Researcher: The target is a PadR family transcriptional regulator from an unclassified Candidatus Micrarchaeota archaeon, possibly just one domain of it: MKAQESKALRRLKESLTTGNLWLSILTLLKKRDCYAYEISPLIKKQFGFEMNLIMGYLVLYKMEADGLISSYHMERKKYYKIIPFGKKQLENGKKLLTSTAARFG

The starting binder is a nanobody, numbered sequentially along its chain: QVQLQESGGGLVQAGGSLRLSCAASGSISSINAVGWYRQAPGKLRELVAAIHRDGFTMYADSVKGRFTISRDNAKNTVYLQMNSLKAEDTAVYYCNAYVYRDGESYNYWGQGTQVTVSS

Predicted complex (target, then binder):
């Protein structure tokens, strides 16, 4: 059923979704703090793609190590929160995508 | 298709160590990520450690500093070294492999291995 789109377009879609989960995750966390189990269904609802659970955890761990988010525990759940550097990086990422798209004419 | 076989579980006294193995039927280098989950009776399954094909690792806070995940590509095996074991680590441990290929995601699960930590 996906045979009608080119491999090149599919690779672009993958790069903008599963290949850059941090964009989608930061967009969700900008709205409110989340714990990991609720991120996958929220991504599906807002962005229309499935987030793999292991990859989601790996990405969250790396995002925290990179200073984009922080975490805290509440009622035996680990919540994630976007922090100022993460907000700035999200805006920079959106600007990069917008300007790049404009250069294609 | 990827088939996973866990081994290395058993009964151990608190403070002891165990090494779990997750042997894969195909080349482990083609698997995007491998994770170890655990599930205790009456609790939800939780991810305790994962390793990406690029070598990046993560650990749950409850096991950080005590557990180490590693990969041996020559043996197509992922290991979970569990040190300083606590009663709270008692659970069935499952290996999960994530494969992303041609726009499709695949998850493969082992059957699990029991770890019991006596106090």
């Amino acid at each position: 059923m996906k045979a009608q789109e080119s491999k090149a377009l599919r690779r672009l879609k993958e790069s903008l979704t599963t290949g850059n989960l941090w964009l989608s995750i930061l967009t969700l966390l900008k709205k409110r703090d989340c714990y990991a189990y609720e991120i996958s269904p929220l991504i599906k609802k807002q962005f229309g793609f499935e987030m793999n659970l292991i990859m989601g955890y790996l990405v969250l761990y790396k995002m925290e190590a990179d200073g984009l988010i922080s975490s805290y525990h509440m009622e035996r759940k680990k919540y994630y929160k976007i922090i100022p550097f993460g907000k700035k990086q999200l805006e920079n990422g959106k600007k990069l995508l917008t300007s790049t798209a404009a250069r294609f004419g | 298709q990827v088939q996973l076989q866990e081994s290395g579980g058993g009964l151990v006294q608190a403070g002891g160590s165990l090494r779990l193995s997750c042997a894969a039927s195909g080349s482990i280098s083609s698997i995007n990520a491998v994770g170890w989950y655990r599930q205790a009776p009456g609790k939800l399954r939780e991810l305790v450690a994962a390793i990406h094909r690029d070598g990046f690792t993560m650990y749950a806070d409850s096991v950080k500093g005590r557990f180490t995940i590693s990969r041996d590509n020559a043996k197509n095996t992922v290991y979970l070294q569990m040190n300083s074991l606590k009663a709270e680590d008692t659970a069935v441990y499952y290996c999960n492999a994530y494969v992303y290929r041609d726009g499709e995601s695949y998850n493969y699960w082992g059957q699990g291995t029991q770890v019991t930590v006596s106090s």

How does it sit?

Modeller: The structures and every effect on binding are computed predictions, not measurements. The nanobody covers a largely hydrophobic helix of the target. Framework Tyr37 and Leu47 meet target Ile54 and Tyr57, while Ala50, His52, Phe56 and Met58 of CDR2 gather around target Leu58. In CDR3, Asn96 touches target Ile54, Tyr98 rests on target Asn52 and Met55, and Tyr100 reaches target Glu14. Framework Asp61 forms a salt bridge with target Lys78.

Researcher: Call the best design so far the parent sequence. In the first round, does G35L+H52R undermine what it does well?

Modeller: Yes, predicted binding falls sharply. Gly35 in CDR1 grazes target Ile54, and His52 lies against target Met55 and Leu58. The variant has no reliable pose. Leucine may crowd Ile54, or arginine may put charge on a greasy surface, but the two can't be separated.

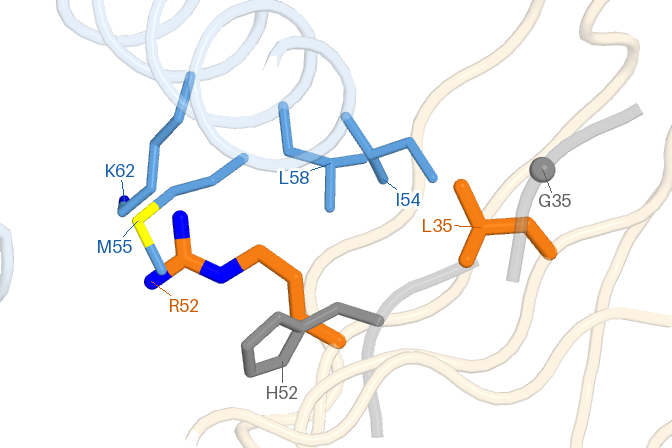
G35L+H52R near target Ile54, Met55, Leu58 and Lys62, with old side chains gray, new ones orange and target residues blue. These views use one predicted model apiece and draw its polar contacts as dashes; the text follows the consensus of the predictions, so the two can differ.

Researcher: Does the D102G variant bind less well than the parent sequence?

Modeller: No, it is predicted to bind about as well. Asp102 in CDR3 only brushes target Glu14, and glycine makes no consistent contact, so this side chain seems to contribute little. The parent sequence stays.

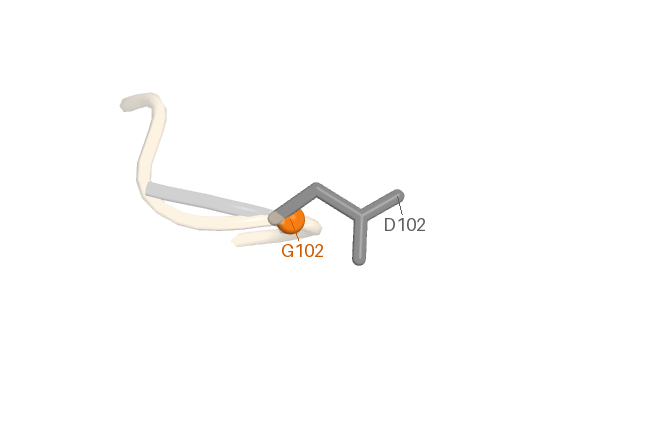
D102G, with the old binder laid onto the new pose and no target residue close enough to draw.

Researcher: Is binding lost with M58Y+Y98F?

Modeller: No, in the prediction it's preserved. Tyrosine at binder position 58 covers target Tyr57, Leu58 and Tyr61 as methionine does, and Phe98 keeps target Asn52 and Met55. Binder Tyr100 gains target Thr18, while Phe56 loses target Tyr61. With no net benefit, neither substitution is kept.

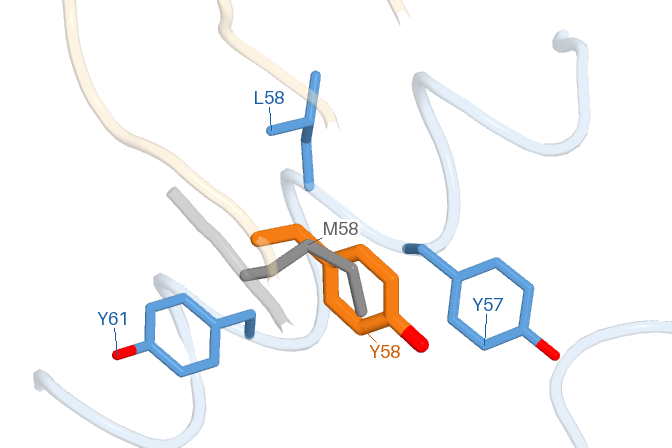
M58Y beside target Tyr57, Leu58 and Tyr61.

Researcher: How would A50R+Y59F change the interaction?

Modeller: It would be expected to weaken it greatly, and no dependable pose emerges. In CDR2, Ala50 sits against target Leu58 and Tyr59 skims target Tyr61. I suspect the long, charged arginine in alanine's small space more than the loss of a peripheral hydroxyl.

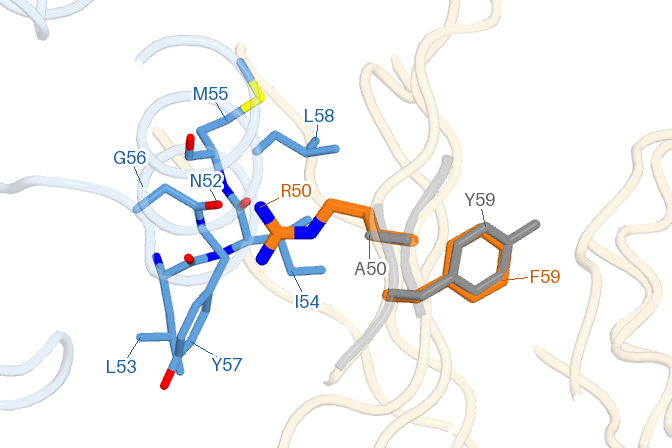
A50R+Y59F laid onto the earlier design's pose, beside target residues Asn52 through Leu58.

Researcher: Does G103H undermine the parent sequence?

Modeller: No, its predicted binding keeps pace. Gly103 in CDR3 hydrogen-bonds through its backbone to target Glu14. Histidine instead leans on target Arg11 and Glu14, and binder Tyr100 picks up target Thr18. It looks like an even trade, and it isn't carried forward.

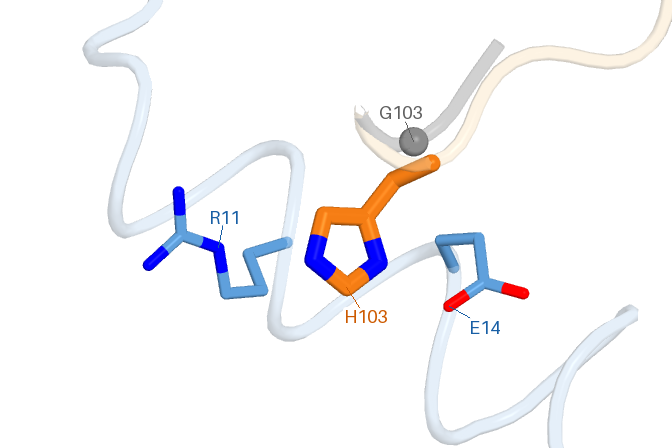
G103H near target Arg11 and Glu14, with the old binder laid onto the new pose.

Researcher: Does the G35E+N96S variant bind less well?

Modeller: Yes, far less well by prediction, with no trustworthy pose. Binder Gly35 and Asn96 both face target Ile54. Glutamate brings bulk and charge toward that hydrophobic side chain, while serine may cover less of it. Either could be responsible.

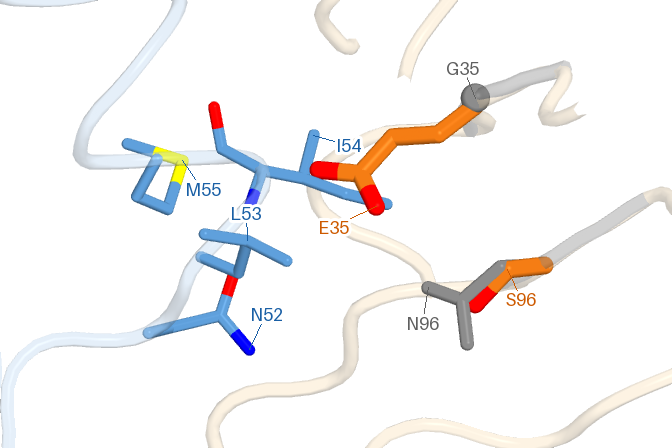
G35E+N96S laid onto the earlier design's pose, near target Asn52, Leu53, Ile54 and Met55.

Researcher: Is binding lost with N32T+Y59F?

Modeller: No, there is a large predicted gain, and this becomes the parent sequence. Asn32 in CDR1 has no regular partner, whereas threonine just reaches target Met55. Phe59 skims target Tyr61 as tyrosine does. Binder Asp61 now also rests against target Lys78, and Lys64 against target Tyr61. These modest changes don't explain so large a gain, and neither substitution can claim it alone. It does reinforce the suspicion of A50R earlier.

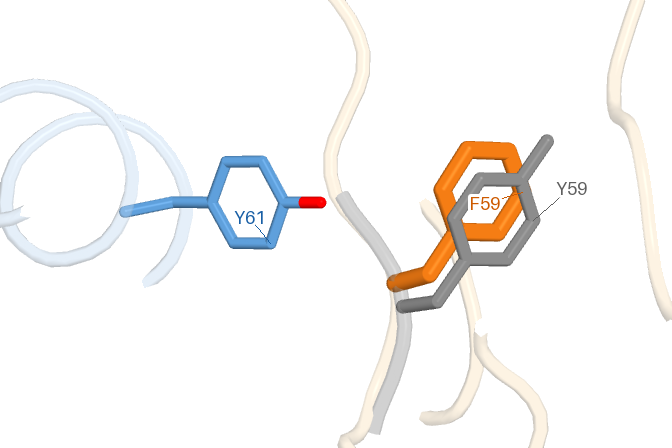
Y59F beside target Tyr61.

Researcher: How would M58Y+Y98F change the interaction on this new parent sequence?

Modeller: It would weaken it, according to the prediction, so it's dropped. Both positions keep their partners, but binder Tyr100 trades its hydrogen bond to target Glu14 for one to Thr18, and framework Arg45 loses a backbone hydrogen bond to target Tyr37. The same pair is neutral on the starting design, so its effect appears to depend on the surrounding sequence.

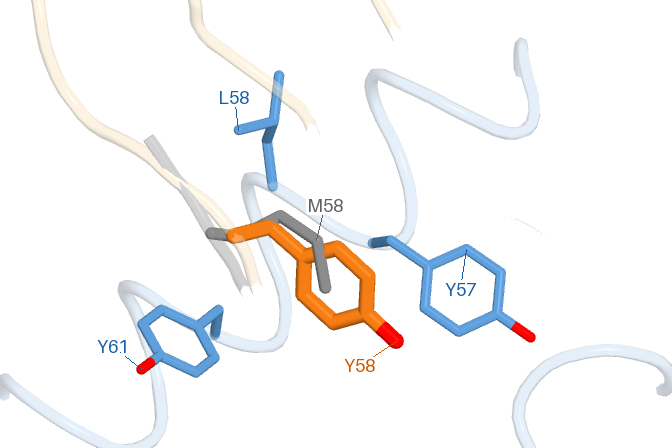
M58Y next to target Tyr57, Leu58 and Tyr61.

Researcher: Does H52P+F56L undermine the parent sequence?

Modeller: Yes, severely in the prediction, which finds no convincing pose. Binder His52 covers target Met55 and Leu58, and Phe56 covers target Leu58, Tyr61 and Lys62. Both rings give way to smaller side chains, and proline may also distort the CDR2 backbone.

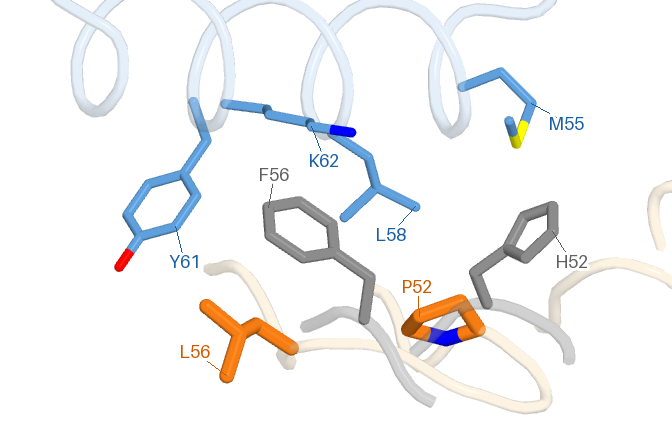
H52P+F56L near target Met55, Leu58, Tyr61 and Lys62.

Researcher: Does the G35T+Y98L variant bind less well?

Modeller: Yes, its computed binding is far poorer and its placement uncertain. Threonine adds a branched side chain near target Ile54, and leucine removes the ring lying on target Asn52 and Met55. All three replacements of binder Gly35 fare badly, suggesting little room there, though each comes with a second substitution.

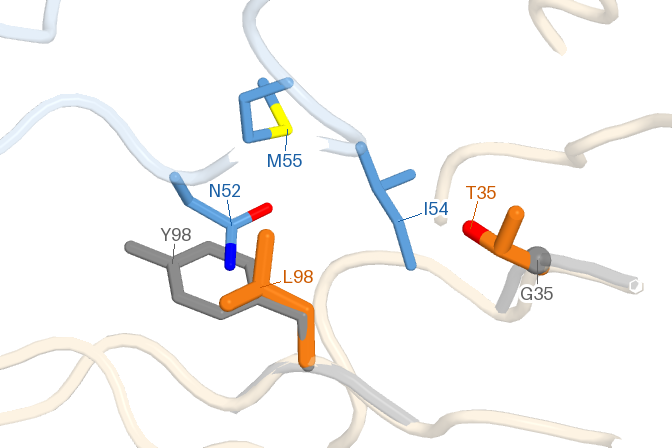
G35T+Y98L laid onto the earlier design's pose, near target Asn52, Ile54 and Met55.

Researcher: Is binding lost with N107K?

Modeller: No, it's predicted to improve, and Lys107 joins the parent sequence. Asn107 in CDR3 hydrogen-bonds to target Asn52, which lysine merely grazes. Binder Arg45 also loses its bond to target Tyr37, and Asp61 lies less closely against target Lys78. The contacts don't account for the gain, but the bond to Asn52 seems dispensable.

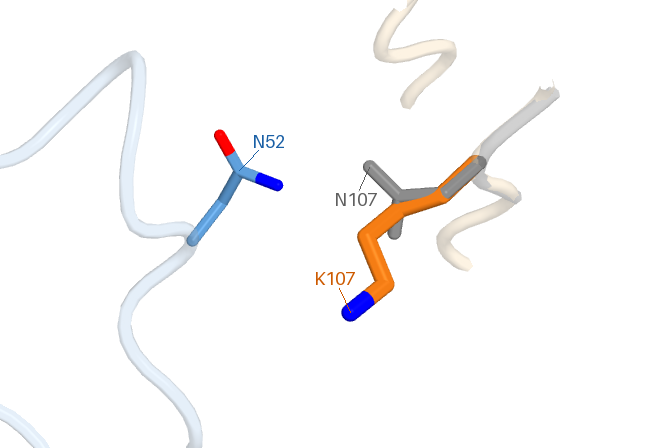
N107K beside target Asn52.

Researcher: How would F56E+M58Y change the interaction?

Modeller: It would be expected to strengthen it, and both are carried forward. Binder Phe56, by now touching only target Leu58, becomes a glutamate that forms a salt bridge with target Lys62. Binder Tyr58 keeps target Tyr57, Leu58 and Tyr61 covered, and Arg45 regains its backbone bond to target Tyr37. Pairing opposite charges beside the hydrophobic patch is a plausible reason, although neither substitution is tested alone.

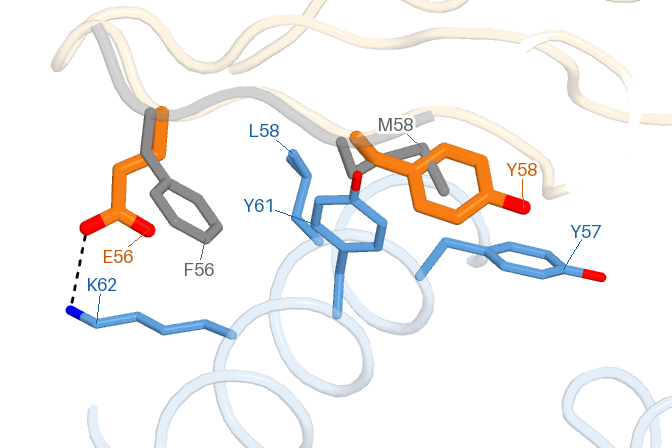
F56E+M58Y with target Tyr57, Leu58, Tyr61 and Lys62.

Researcher: Does Y98V undermine the parent sequence?

Modeller: Yes, predicted binding declines. Valine touches target Asn52 and Ile54 but loses Met55. Binder Tyr100 takes up target Met55 and Thr18 while giving up its packing against Glu14, and Arg45 loses its bond to target Tyr37. This single substitution shows that Tyr98 matters, probably because its long, flat side chain spans Asn52 and Met55.

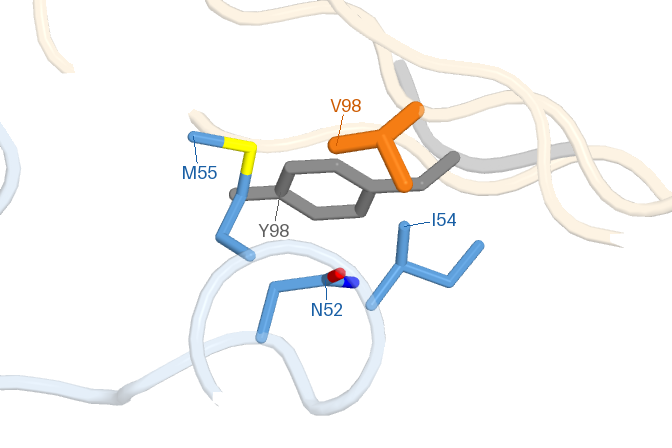
Y98V near target Asn52, Ile54 and Met55.

Researcher: Does the Y98T+G103R variant bind less well?

Modeller: Yes, much less well in the prediction. Thr98 hydrogen-bonds to target Asn52 but leaves Met55, which binder Thr32 now contacts. Arg103 only brushes target Lys13 and Glu14, much as glycine brushes Arg10 and Glu14. Binder Tyr100 shifts from target Glu14 toward Thr18 and the Asn52 backbone, and the Arg45 bond goes again. New hydrogen bonds apparently don't replace the ring, though arginine may share the blame.

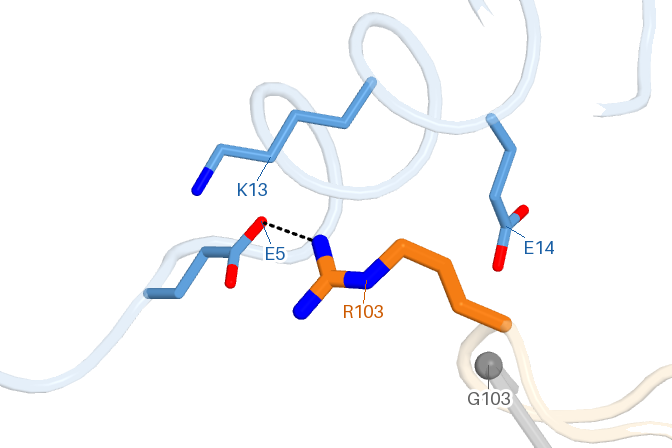
G103R near target Glu5, Lys13 and Glu14.

Researcher: Is binding lost with E56Y+N96F?

Modeller: Yes, predicted binding drops steeply. Tyr56 touches target Leu58 and Lys62 but can't form the salt bridge. Phe96 still meets target Ile54, yet binder Leu47 loses Ile54, His52 loses target Leu58, and Arg45 loses target Tyr37. Binder Phe59 gains only a closer contact with target Tyr61. The bulky Phe96 may pry the surfaces apart, adding to the cost of the lost charge pair.

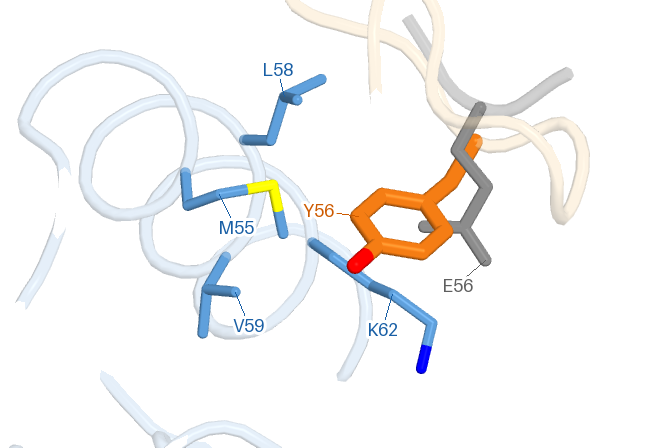
E56Y near target Met55, Leu58, Val59 and Lys62.

Researcher: How would A50I+Y58I change the interaction?

Modeller: It would weaken it greatly, by prediction, leaving no credible pose. Binder Ala50 and Tyr58 share target Leu58, and the tyrosine also covers target Tyr57 and Tyr61. Isoleucine may be too big for the first position and too short for the second.

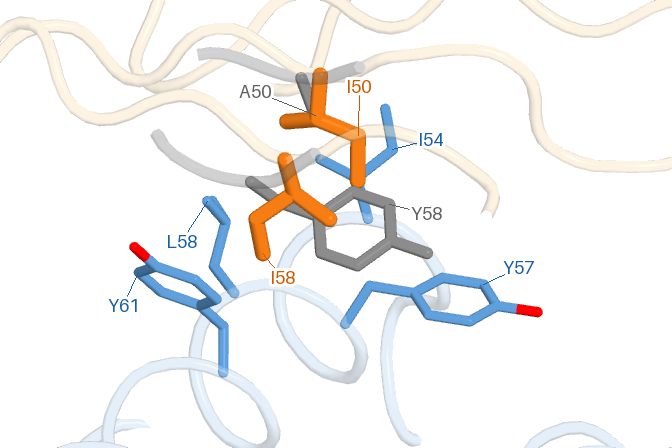
A50I+Y58I near target Ile54, Tyr57, Leu58 and Tyr61.

Researcher: Does A50I+Y58L undermine the parent sequence?

Modeller: Yes, it brings another large predicted loss and no settled pose. Leucine in place of isoleucine at binder position 58 rescues nothing. The shared A50I may crowd target Leu58, consistent with A50R, but both variants also remove the ring lying on target Tyr57 and Tyr61.

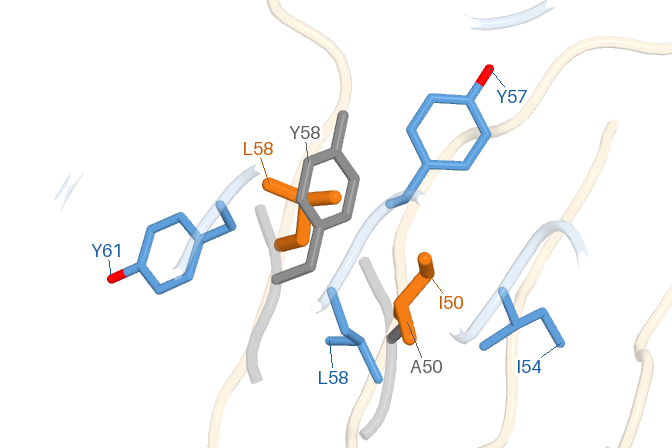
A50I+Y58L near target Ile54, Tyr57, Leu58 and Tyr61.

Researcher: Which design is best overall?

Modeller: The one carrying N32T+F56E+M58Y+Y59F+N107K, which has a confidently modelled interface and is predicted to bind far better than the start: QVQLQESGGGLVQAGGSLRLSCAASGSISSITAVGWYRQAPGKLRELVAAIHRDGETYFADSVKGRFTISRDNAKNTVYLQMNSLKAEDTAVYYCNAYVYRDGESYKYWGQGTQVTVSS

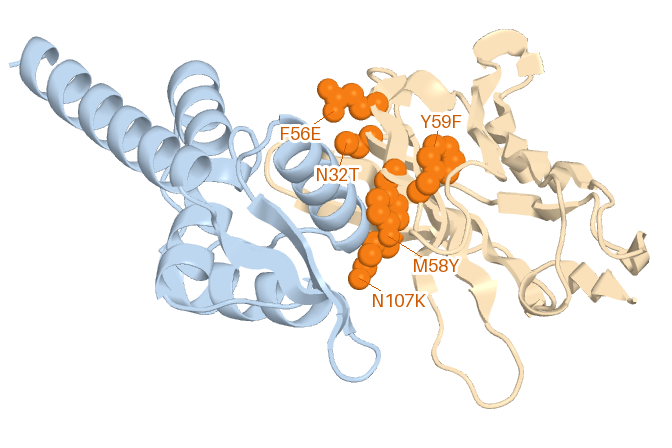
The whole final complex, with the target pale blue, the binder pale orange and side chains that differ from the start as orange spheres.

Researcher: What does this target want from a binder?

Modeller: The predictions favor close coverage of target Ile54, Met55, Tyr57, Leu58 and Tyr61. On the binder, that means Tyr37 and Leu47 against Ile54, His52 and Tyr98 over Met55, and tyrosine or methionine at position 58. Small Gly35 and Ala50 and the compact Asn96 appear to leave room for the target's helix.

Around that patch, they favor acidic binder residues, Glu56 facing target Lys62 and Asp61 facing target Lys78. Thr32 with Phe59, and Lys107, also help for less evident reasons, while binder positions 102 and 103 tolerate glycine and histidine respectively. Binder Lys43 sits near target Arg76, a possible repulsion that remains untested.

They disfavor shrinking binder Tyr98. On the weaker evidence of paired substitutions, they also argue against bulk or charge at positions 35 and 50, a large ring at 96, arginine or proline at 52, and branched aliphatic side chains at 58.